Side-chain choices in a minibinder against an ABM domain-containing protein

The starting design is an 87-residue minibinder that lays its second helix across a helical face of its target, an ABM domain-containing protein.

Target sequence: MAKYALYAELKPKPGKEAEIEAFLKQGAEMAKDEKGTVTWYGFKEDNGTYGVFDTFDDEAGRDAHLNGEIAKALFAVADEYFSEAPKIHKIALLAEKL

Starting design: SSPERKKGMNEILEEKAARLKEEIEELKALLEELRGRLEAGEGEEEVREAIFSLKFQLAFILSTLESMPGGPLSEEEVEEVKRVIRQ

Folding the sequences together gives this model.
């Protein structure tokens, strides 16, 4: 049962929405190979804002993901594609229904 | 005595690094081709998406190689990949 999460706010530059959507699809595929990541959701809110919500069994797995190669790759290309740096929220899950 | 007493972690890492370096060269070549197509106005949105995906994959591989012991990439090789990404 996952107990921890990350919520990443992603704001594309105008005209870069397609690239952000491609990132979300590619990130989901790469996350399949991360053993410490339990679930990974790339999403678009109804108001058009983008984000990632992913879950972890413990704080160590969450912190490893945040400092991992996927995250480093995202930040390495972020300046070209995002209007501001992705904002990361560390979360402890208090309840769930699967 | 046999040097095979334990198939070394170094051998495994060297094989992984070699494969990742080959992938870098393949992705660089594809990225240059796609940038040429974008400059020619071909399939603009699909090509832009593919360019992003390749840049992200290159950055991922670069991060993976940089995290490996033994520094499998020289500083010059790292800077070349970063330059290709930022073009």
């Amino acid at each position: 049962m996952a107990k921890y999460a990350l919520y990443a706010e992603l704001k594309p530059k105008p005209g870069k929405e397609a690239e952000i959507e491609a990132f979300l699809k590619q990130g989901a595929e790469m996350a399949k190979d991360e053993k410490g990541t339990v679930t990974w959701y790339g999403f678009k809110e109804d108001n058009g804002t983008y984000g990632v919500f992913d879950t972890f069994d413990d704080e160590a797995g969450r912190d490893a993901h945040l400092n991992g190669e996927i995250a480093k790759a995202l930040f390495a290309v972020a300046d070209e594609y995002f209007s501001e740096a992705p904002k990361i929220h560390k979360i402890a899950l208090l309840a769930e229904k699967l | 005595s046999s040097p095979e007493r334990k198939k070394g972690m170094n051998e495994i890492l060297e094989e992984k690094a070699a494969r990742l370096k080959e992938e870098i060269e393949e992705l660089k070549a594809l990225l240059e081709e796609l940038r040429g197509r974008l400059e020619a106005g071909e399939g603009e949105e699909e090509v832009r998406e593919a360019i992003f995906s390749l840049k992200f994959q290159l950055a991922f591989i670069l991060s993976t190689l940089e995290s490996m012991p033994g520094g499998p990439l020289s500083e010059e090789e790292v800077e070349e990949v970063k330059r290709v990404i930022r073009q």

All structures and outcomes here come from computation, and none from measurement.

At the centre of the interface, the binder's Phe52, Phe56 and Phe60 cover a largely nonpolar strip that includes the target's Phe23, Met30, Ile70 and Leu74. Around them, the binder's Arg48 and Lys55 form salt bridges with the target's Glu19 and Glu80, respectively. Each trial alters the best design so far, called the parent.

Problem 1. The binder's Glu49 rests against the target's Ala18. What comes of changing glutamate 49 to valine?

Solution. The variant ranks better, and Val49 is carried forward. Valine touches the same alanine, whose methyl group probably suits a compact nonpolar neighbour better than a charged one.

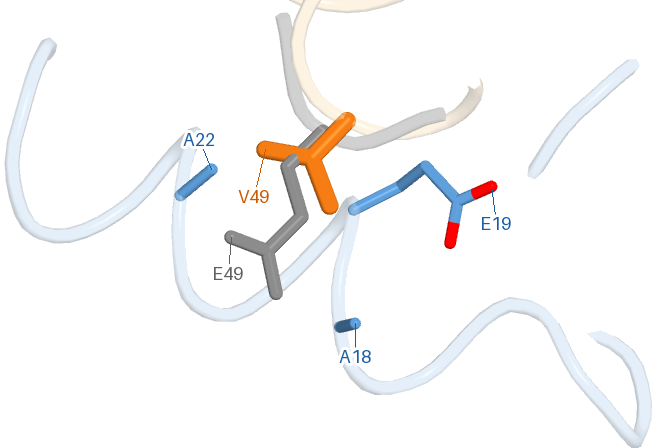
Glutamate 49 to valine, with the old side chain in gray, the new in orange, and the target's Ala18, Glu19 and Ala22 in blue. Dashes in these pictures mark polar contacts in a single prediction; a bond that most other predictions lack is treated as absent in the text.

Problem 2. What happens when we change alanine 59 to lysine and phenylalanine 60 to asparagine?

Solution. This pair ranks far worse. In the parent, Ala59 meets the target's Ala73, and Phe60 its Met30, Glu69 and Ile70. The variant cannot be placed reliably. Polar groups may suit this patch poorly, but we cannot separate the two substitutions.

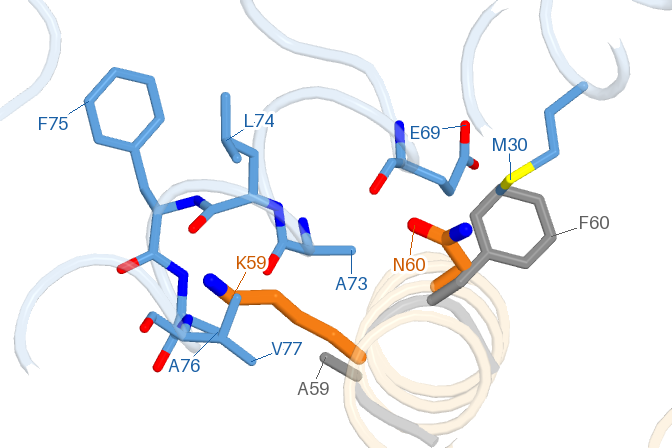
Alanine 59 to lysine and phenylalanine 60 to asparagine, overlaid on the parent's pose near the target's Met30, Glu69 and Ala73.

Problem 3. How does phenylalanine 60 to arginine fare?

Solution. It ranks about the same, so the parent stays. Arginine keeps the target's Met30 and Glu69, trades Ile70 for Ala73, and adds a salt bridge to Glu69. That may offset losses elsewhere: the binder's Phe56 leaves the target's Gln26, and the binder's Ser67 loses its hydrogen bond to Glu69.

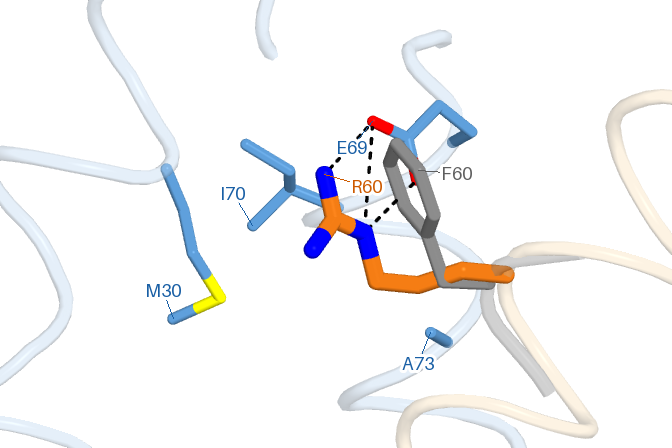
Phenylalanine 60 to arginine, beside the target's Met30, Glu69, Ile70 and Ala73.

Problem 4. The binder's Phe56 sits among the target's Phe23, Gln26, Met30, Ala73 and Leu74. What should we expect from phenylalanine 56 to tyrosine?

Solution. The design ranks worse. Tyrosine keeps those neighbours except Gln26 and hydrogen-bonds to the backbone of the target's Ile70. Nearby binder residues gain contacts, though Phe60 loses the target's Met30. Perhaps accommodating a hydroxyl in this nonpolar site costs more than the new bond repays.

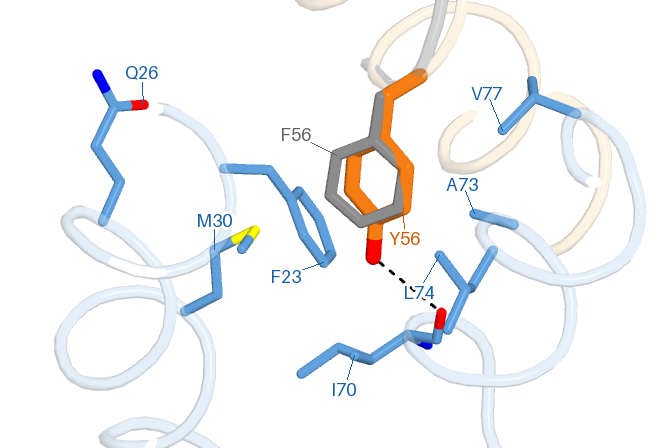
Phenylalanine 56 to tyrosine, among the target's Phe23, Met30, Ile70 and Leu74.

Problem 5. And phenylalanine 56 to arginine?

Solution. This variant is expected to be a far weaker binder. No dependable bound arrangement emerges, plausibly because a charge replaces the ring that lies against the target's Phe23, Met30 and Leu74.

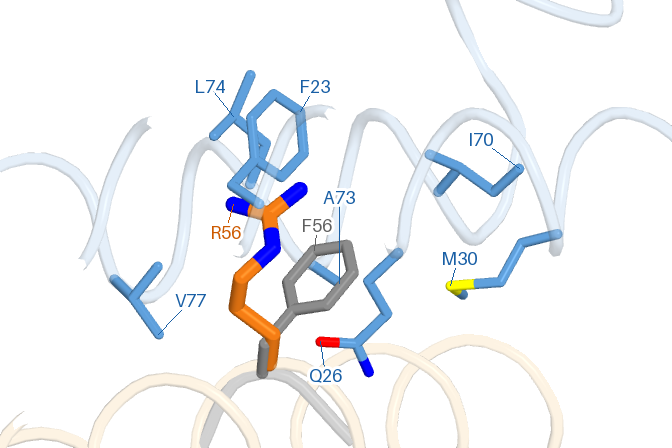
Phenylalanine 56 to arginine, overlaid on the parent's pose among the target's Phe23, Met30 and Leu74.

Problem 6. Where does phenylalanine 60 to histidine fall?

Solution. It ranks worse than the parent. The smaller, more polar ring still touches the target's Met30 and Glu69 but misses Ile70. Arginine also gives up Ile70, so the difference may be that histidine gains nothing in return.

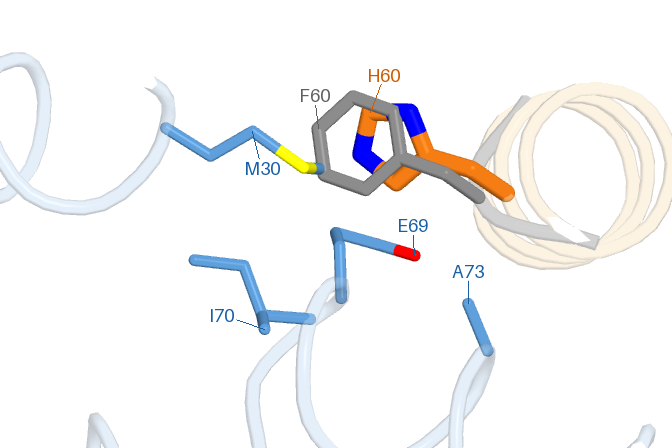
Phenylalanine 60 to histidine, beside the target's Met30, Glu69 and Ile70.

Problem 7. The binder's Phe52 lies against the target's Glu19, Ala22, Phe23 and Tyr81. What does phenylalanine 52 to lysine do?

Solution. The result ranks far worse, with no trustworthy placement on the target. Although lysine could in principle pair with Glu19, the site seems to depend on nonpolar packing.

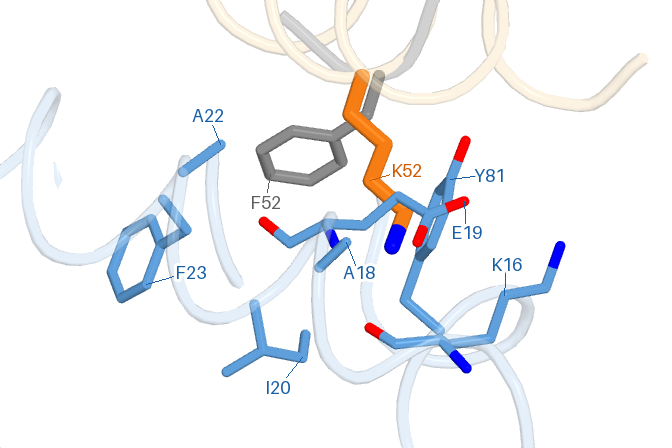
Phenylalanine 52 to lysine, overlaid on the parent's pose near the target's Glu19, Phe23 and Tyr81.

Problem 8. What about phenylalanine 52 to tyrosine?

Solution. Tyrosine also ranks far worse. It retains the target's Glu19, Phe23 and Tyr81 but loses Ala22, and the binder's Lys55 stops hydrogen-bonding to Tyr81. The hydroxyl may be hard to fit, though these modest contact changes do not fully explain so large a drop.

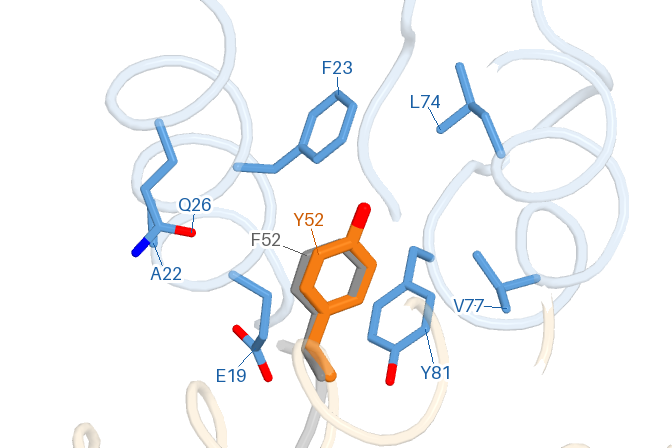
Phenylalanine 52 to tyrosine, among the target's Glu19, Ala22, Phe23 and Tyr81.

Problem 9. Suppose we change valine 49 to tyrosine and alanine 59 to leucine. What follows?

Solution. We expect a far weaker binder, and the modelled pose shifts. Position 49 leaves the target's Ala18 for its Leu66 and Lys90, with a hydrogen bond to the Ile88 backbone. Position 59 moves from the target's Ala73 to Asp79, and the binder's Glu45, Arg48 and Phe52 each lose a contact. Added bulk at either position, or both, may prevent the original seating.

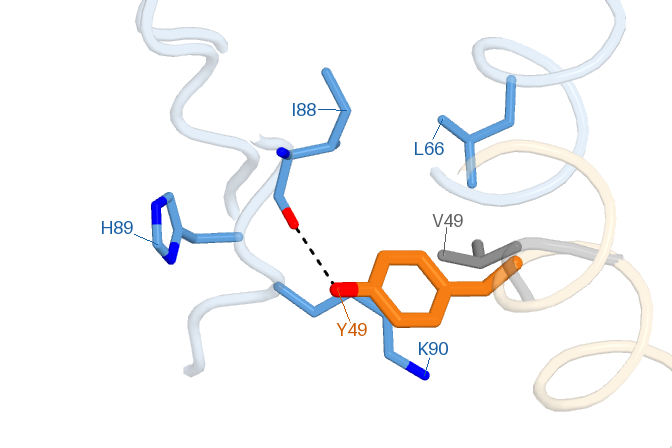
Valine 49 to tyrosine, with the parent overlaid on the new pose near the target's Leu66, Ile88 and Lys90.

Problem 10. How does valine 49 to alanine compare?

Solution. Alanine ranks worse. Where valine rests on the target's Ala18, alanine only grazes Ala18, Glu19 and Ala22, while contacts elsewhere are both gained and lost. Position 49 seems to need enough nonpolar bulk to reach its partner.

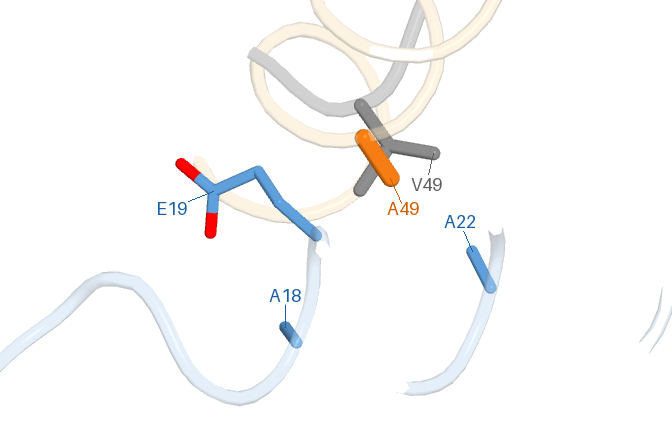
Valine 49 to alanine, facing the target's Ala18, Glu19 and Ala22.

Problem 11. What if we combine phenylalanine 52 to histidine with alanine 59 to lysine?

Solution. The combination ranks far worse, and its position on the target is uncertain. Both substitutions put polar groups at nonpolar contacts, by the target's Phe23 and Ala73 respectively. Neither is tried alone, so either could be responsible.

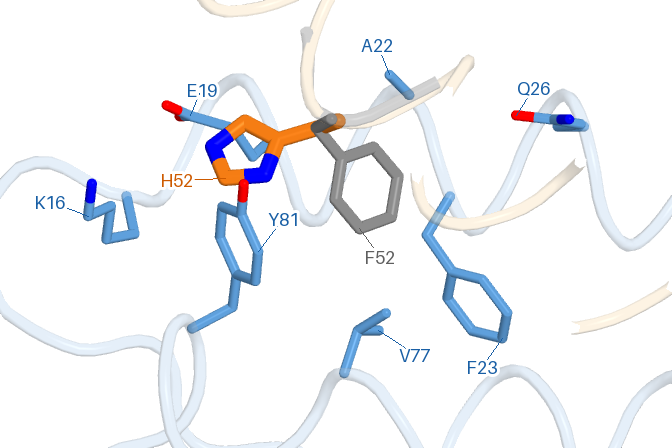
Phenylalanine 52 to histidine, overlaid on the parent's pose near the target's Glu19, Phe23 and Tyr81.

Problem 12. What results from phenylalanine 56 to arginine together with phenylalanine 60 to arginine?

Solution. This design is expected to be a far weaker binder. Both rings that cover the target's Met30 are gone, and no reliable pose is found. Arg56 alone has a similar effect while Arg60 alone is tolerated, so position 56 is the likely cause.

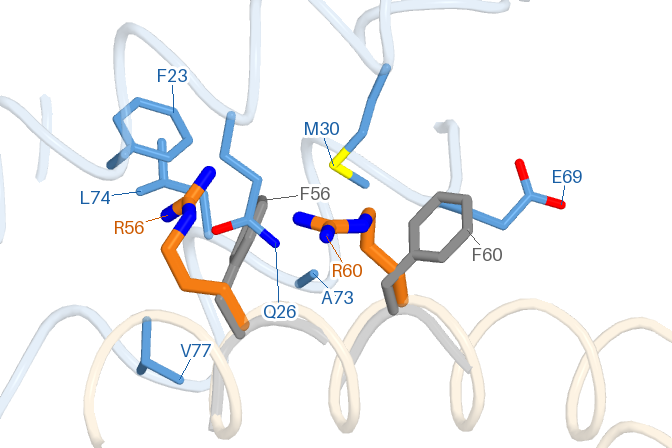
Phenylalanines 56 and 60 to arginine, overlaid on the parent's pose near the target's Phe23, Met30 and Glu69.

Problem 13. How does the design respond to leucine 54 to alanine plus threonine 64 to valine?

Solution. It ranks better, and both substitutions join the parent. Threonine only brushes the target's Glu69, whereas valine settles against it. Position 54 has no steady target contact in either form. Meanwhile the binder's Arg48 loses its packing against the target's Glu19, and Lys55 its contacts with the target's Tyr81. Val64 offers a plausible explanation, but an indirect effect of Ala54 cannot be excluded.

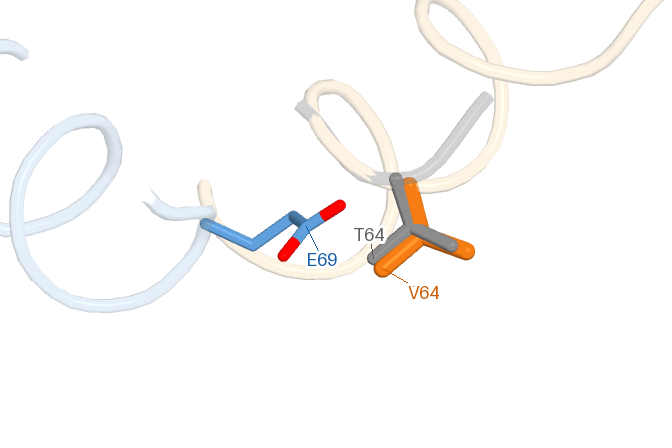
Threonine 64 to valine, next to the target's Glu69.

Problem 14. The binder's Ser63 touches the target's Glu69 and Lys72. What is the effect of serine 63 to alanine?

Solution. The variant is expected to be a stronger binder and becomes the parent. The contacts are unchanged and so do not explain the gain. Alanine may help by favouring the helix, or by removing a hydroxyl that must otherwise shed water.

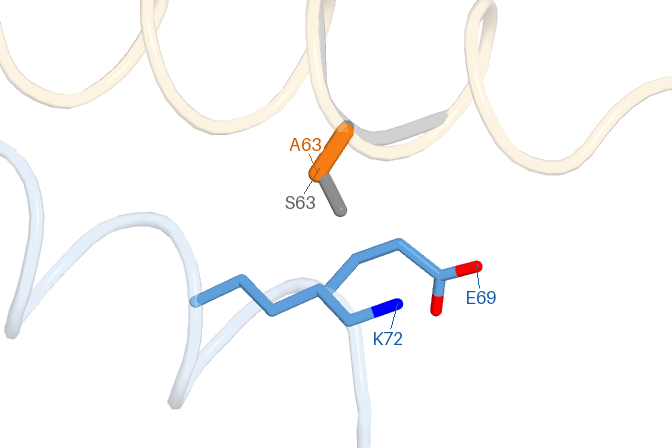
Serine 63 to alanine, beside the target's Glu69 and Lys72.

Problem 15. What do we get from phenylalanine 52 to leucine?

Solution. Leucine ranks worse. It keeps the target's Glu19, Phe23 and Tyr81 and exchanges Ala22 for Val77. Being nonpolar is apparently not enough, and a flat ring probably fills this site better than a branched chain.

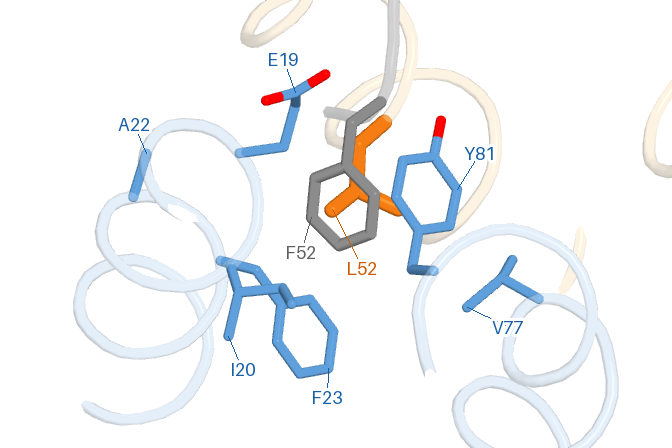
Phenylalanine 52 to leucine, among the target's Ala22, Phe23, Val77 and Tyr81.

Problem 16. Where does arginine 48 to asparagine leave us?

Solution. The ranking hardly moves, and Arg48 stays. In this parent, arginine lies against the target's Glu19, forms a salt bridge with it, and hydrogen-bonds to the backbone of the target's Gly15 in a loop. Asparagine scarcely reaches Glu19. These peripheral bonds may add little because water competes for them.

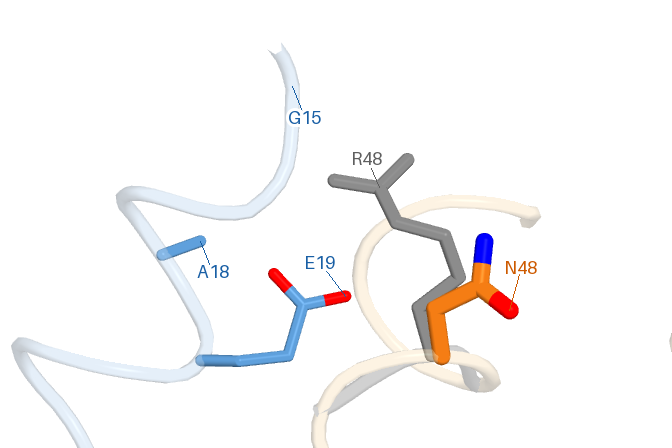
Arginine 48 to asparagine, near the target's Gly15, Ala18 and Glu19.

Problem 17. How do phenylalanine 52 to isoleucine and serine 67 to histidine fare together?

Solution. They rank far worse. Like leucine, isoleucine trades the target's Ala22 for Val77, while position 67 switches its hydrogen bond from the target's Glu69 to Lys72. Among other rearrangements, the binder's Phe56 loses the target's Leu74 and gains Gly27. Earlier trials make losing Phe52 the main suspect, though His67 may contribute.

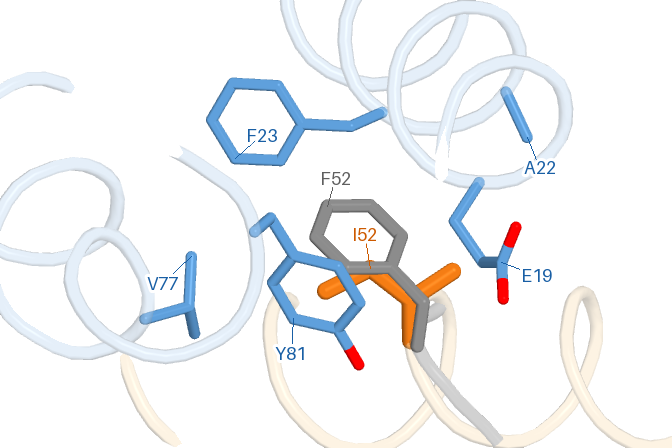
Phenylalanine 52 to isoleucine, among the target's Ala22, Phe23, Val77 and Tyr81.

The best design overall comes from trial 14 and ranks far better than the start. It carries glutamate 49 to valine, leucine 54 to alanine, serine 63 to alanine and threonine 64 to valine, and its interface is predicted with confidence.

Final design: SSPERKKGMNEILEEKAARLKEEIEELKALLEELRGRLEAGEGEEEVRVAIFSAKFQLAFILAVLESMPGGPLSEEEVEEVKRVIRQ

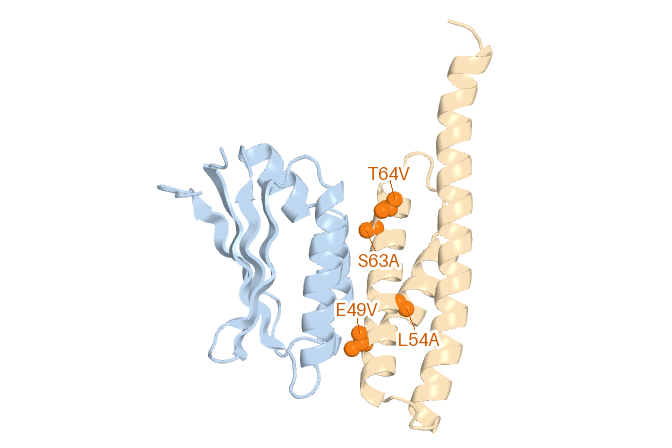
The final complex, with the target in pale blue, the binder in pale orange, and side chains that differ from the start as orange spheres.

What, then, does this target want from a binder? The predictions favour a helix that presents Phe52 and Phe56 to the surface around the target's Phe23. Every replacement tried at those positions ranks worse, even tyrosine. Binder position 60 is more forgiving: arginine, able to pair with the target's Glu69, does about as well as phenylalanine, while histidine falls short.

Around that core, the predictions favour compact nonpolar binder residues: valine at 49, alanine at 63, and valine at 64, which is tested only alongside alanine at 54. Alanine remains the cautious choice at 59, although larger residues there appear only in paired substitutions. The salt bridge from Arg48 seems dispensable. The things to avoid are charges or hydroxyls at 52 and 56, branched chains in place of the Phe52 ring, and bulky residues at 49 and 59 together.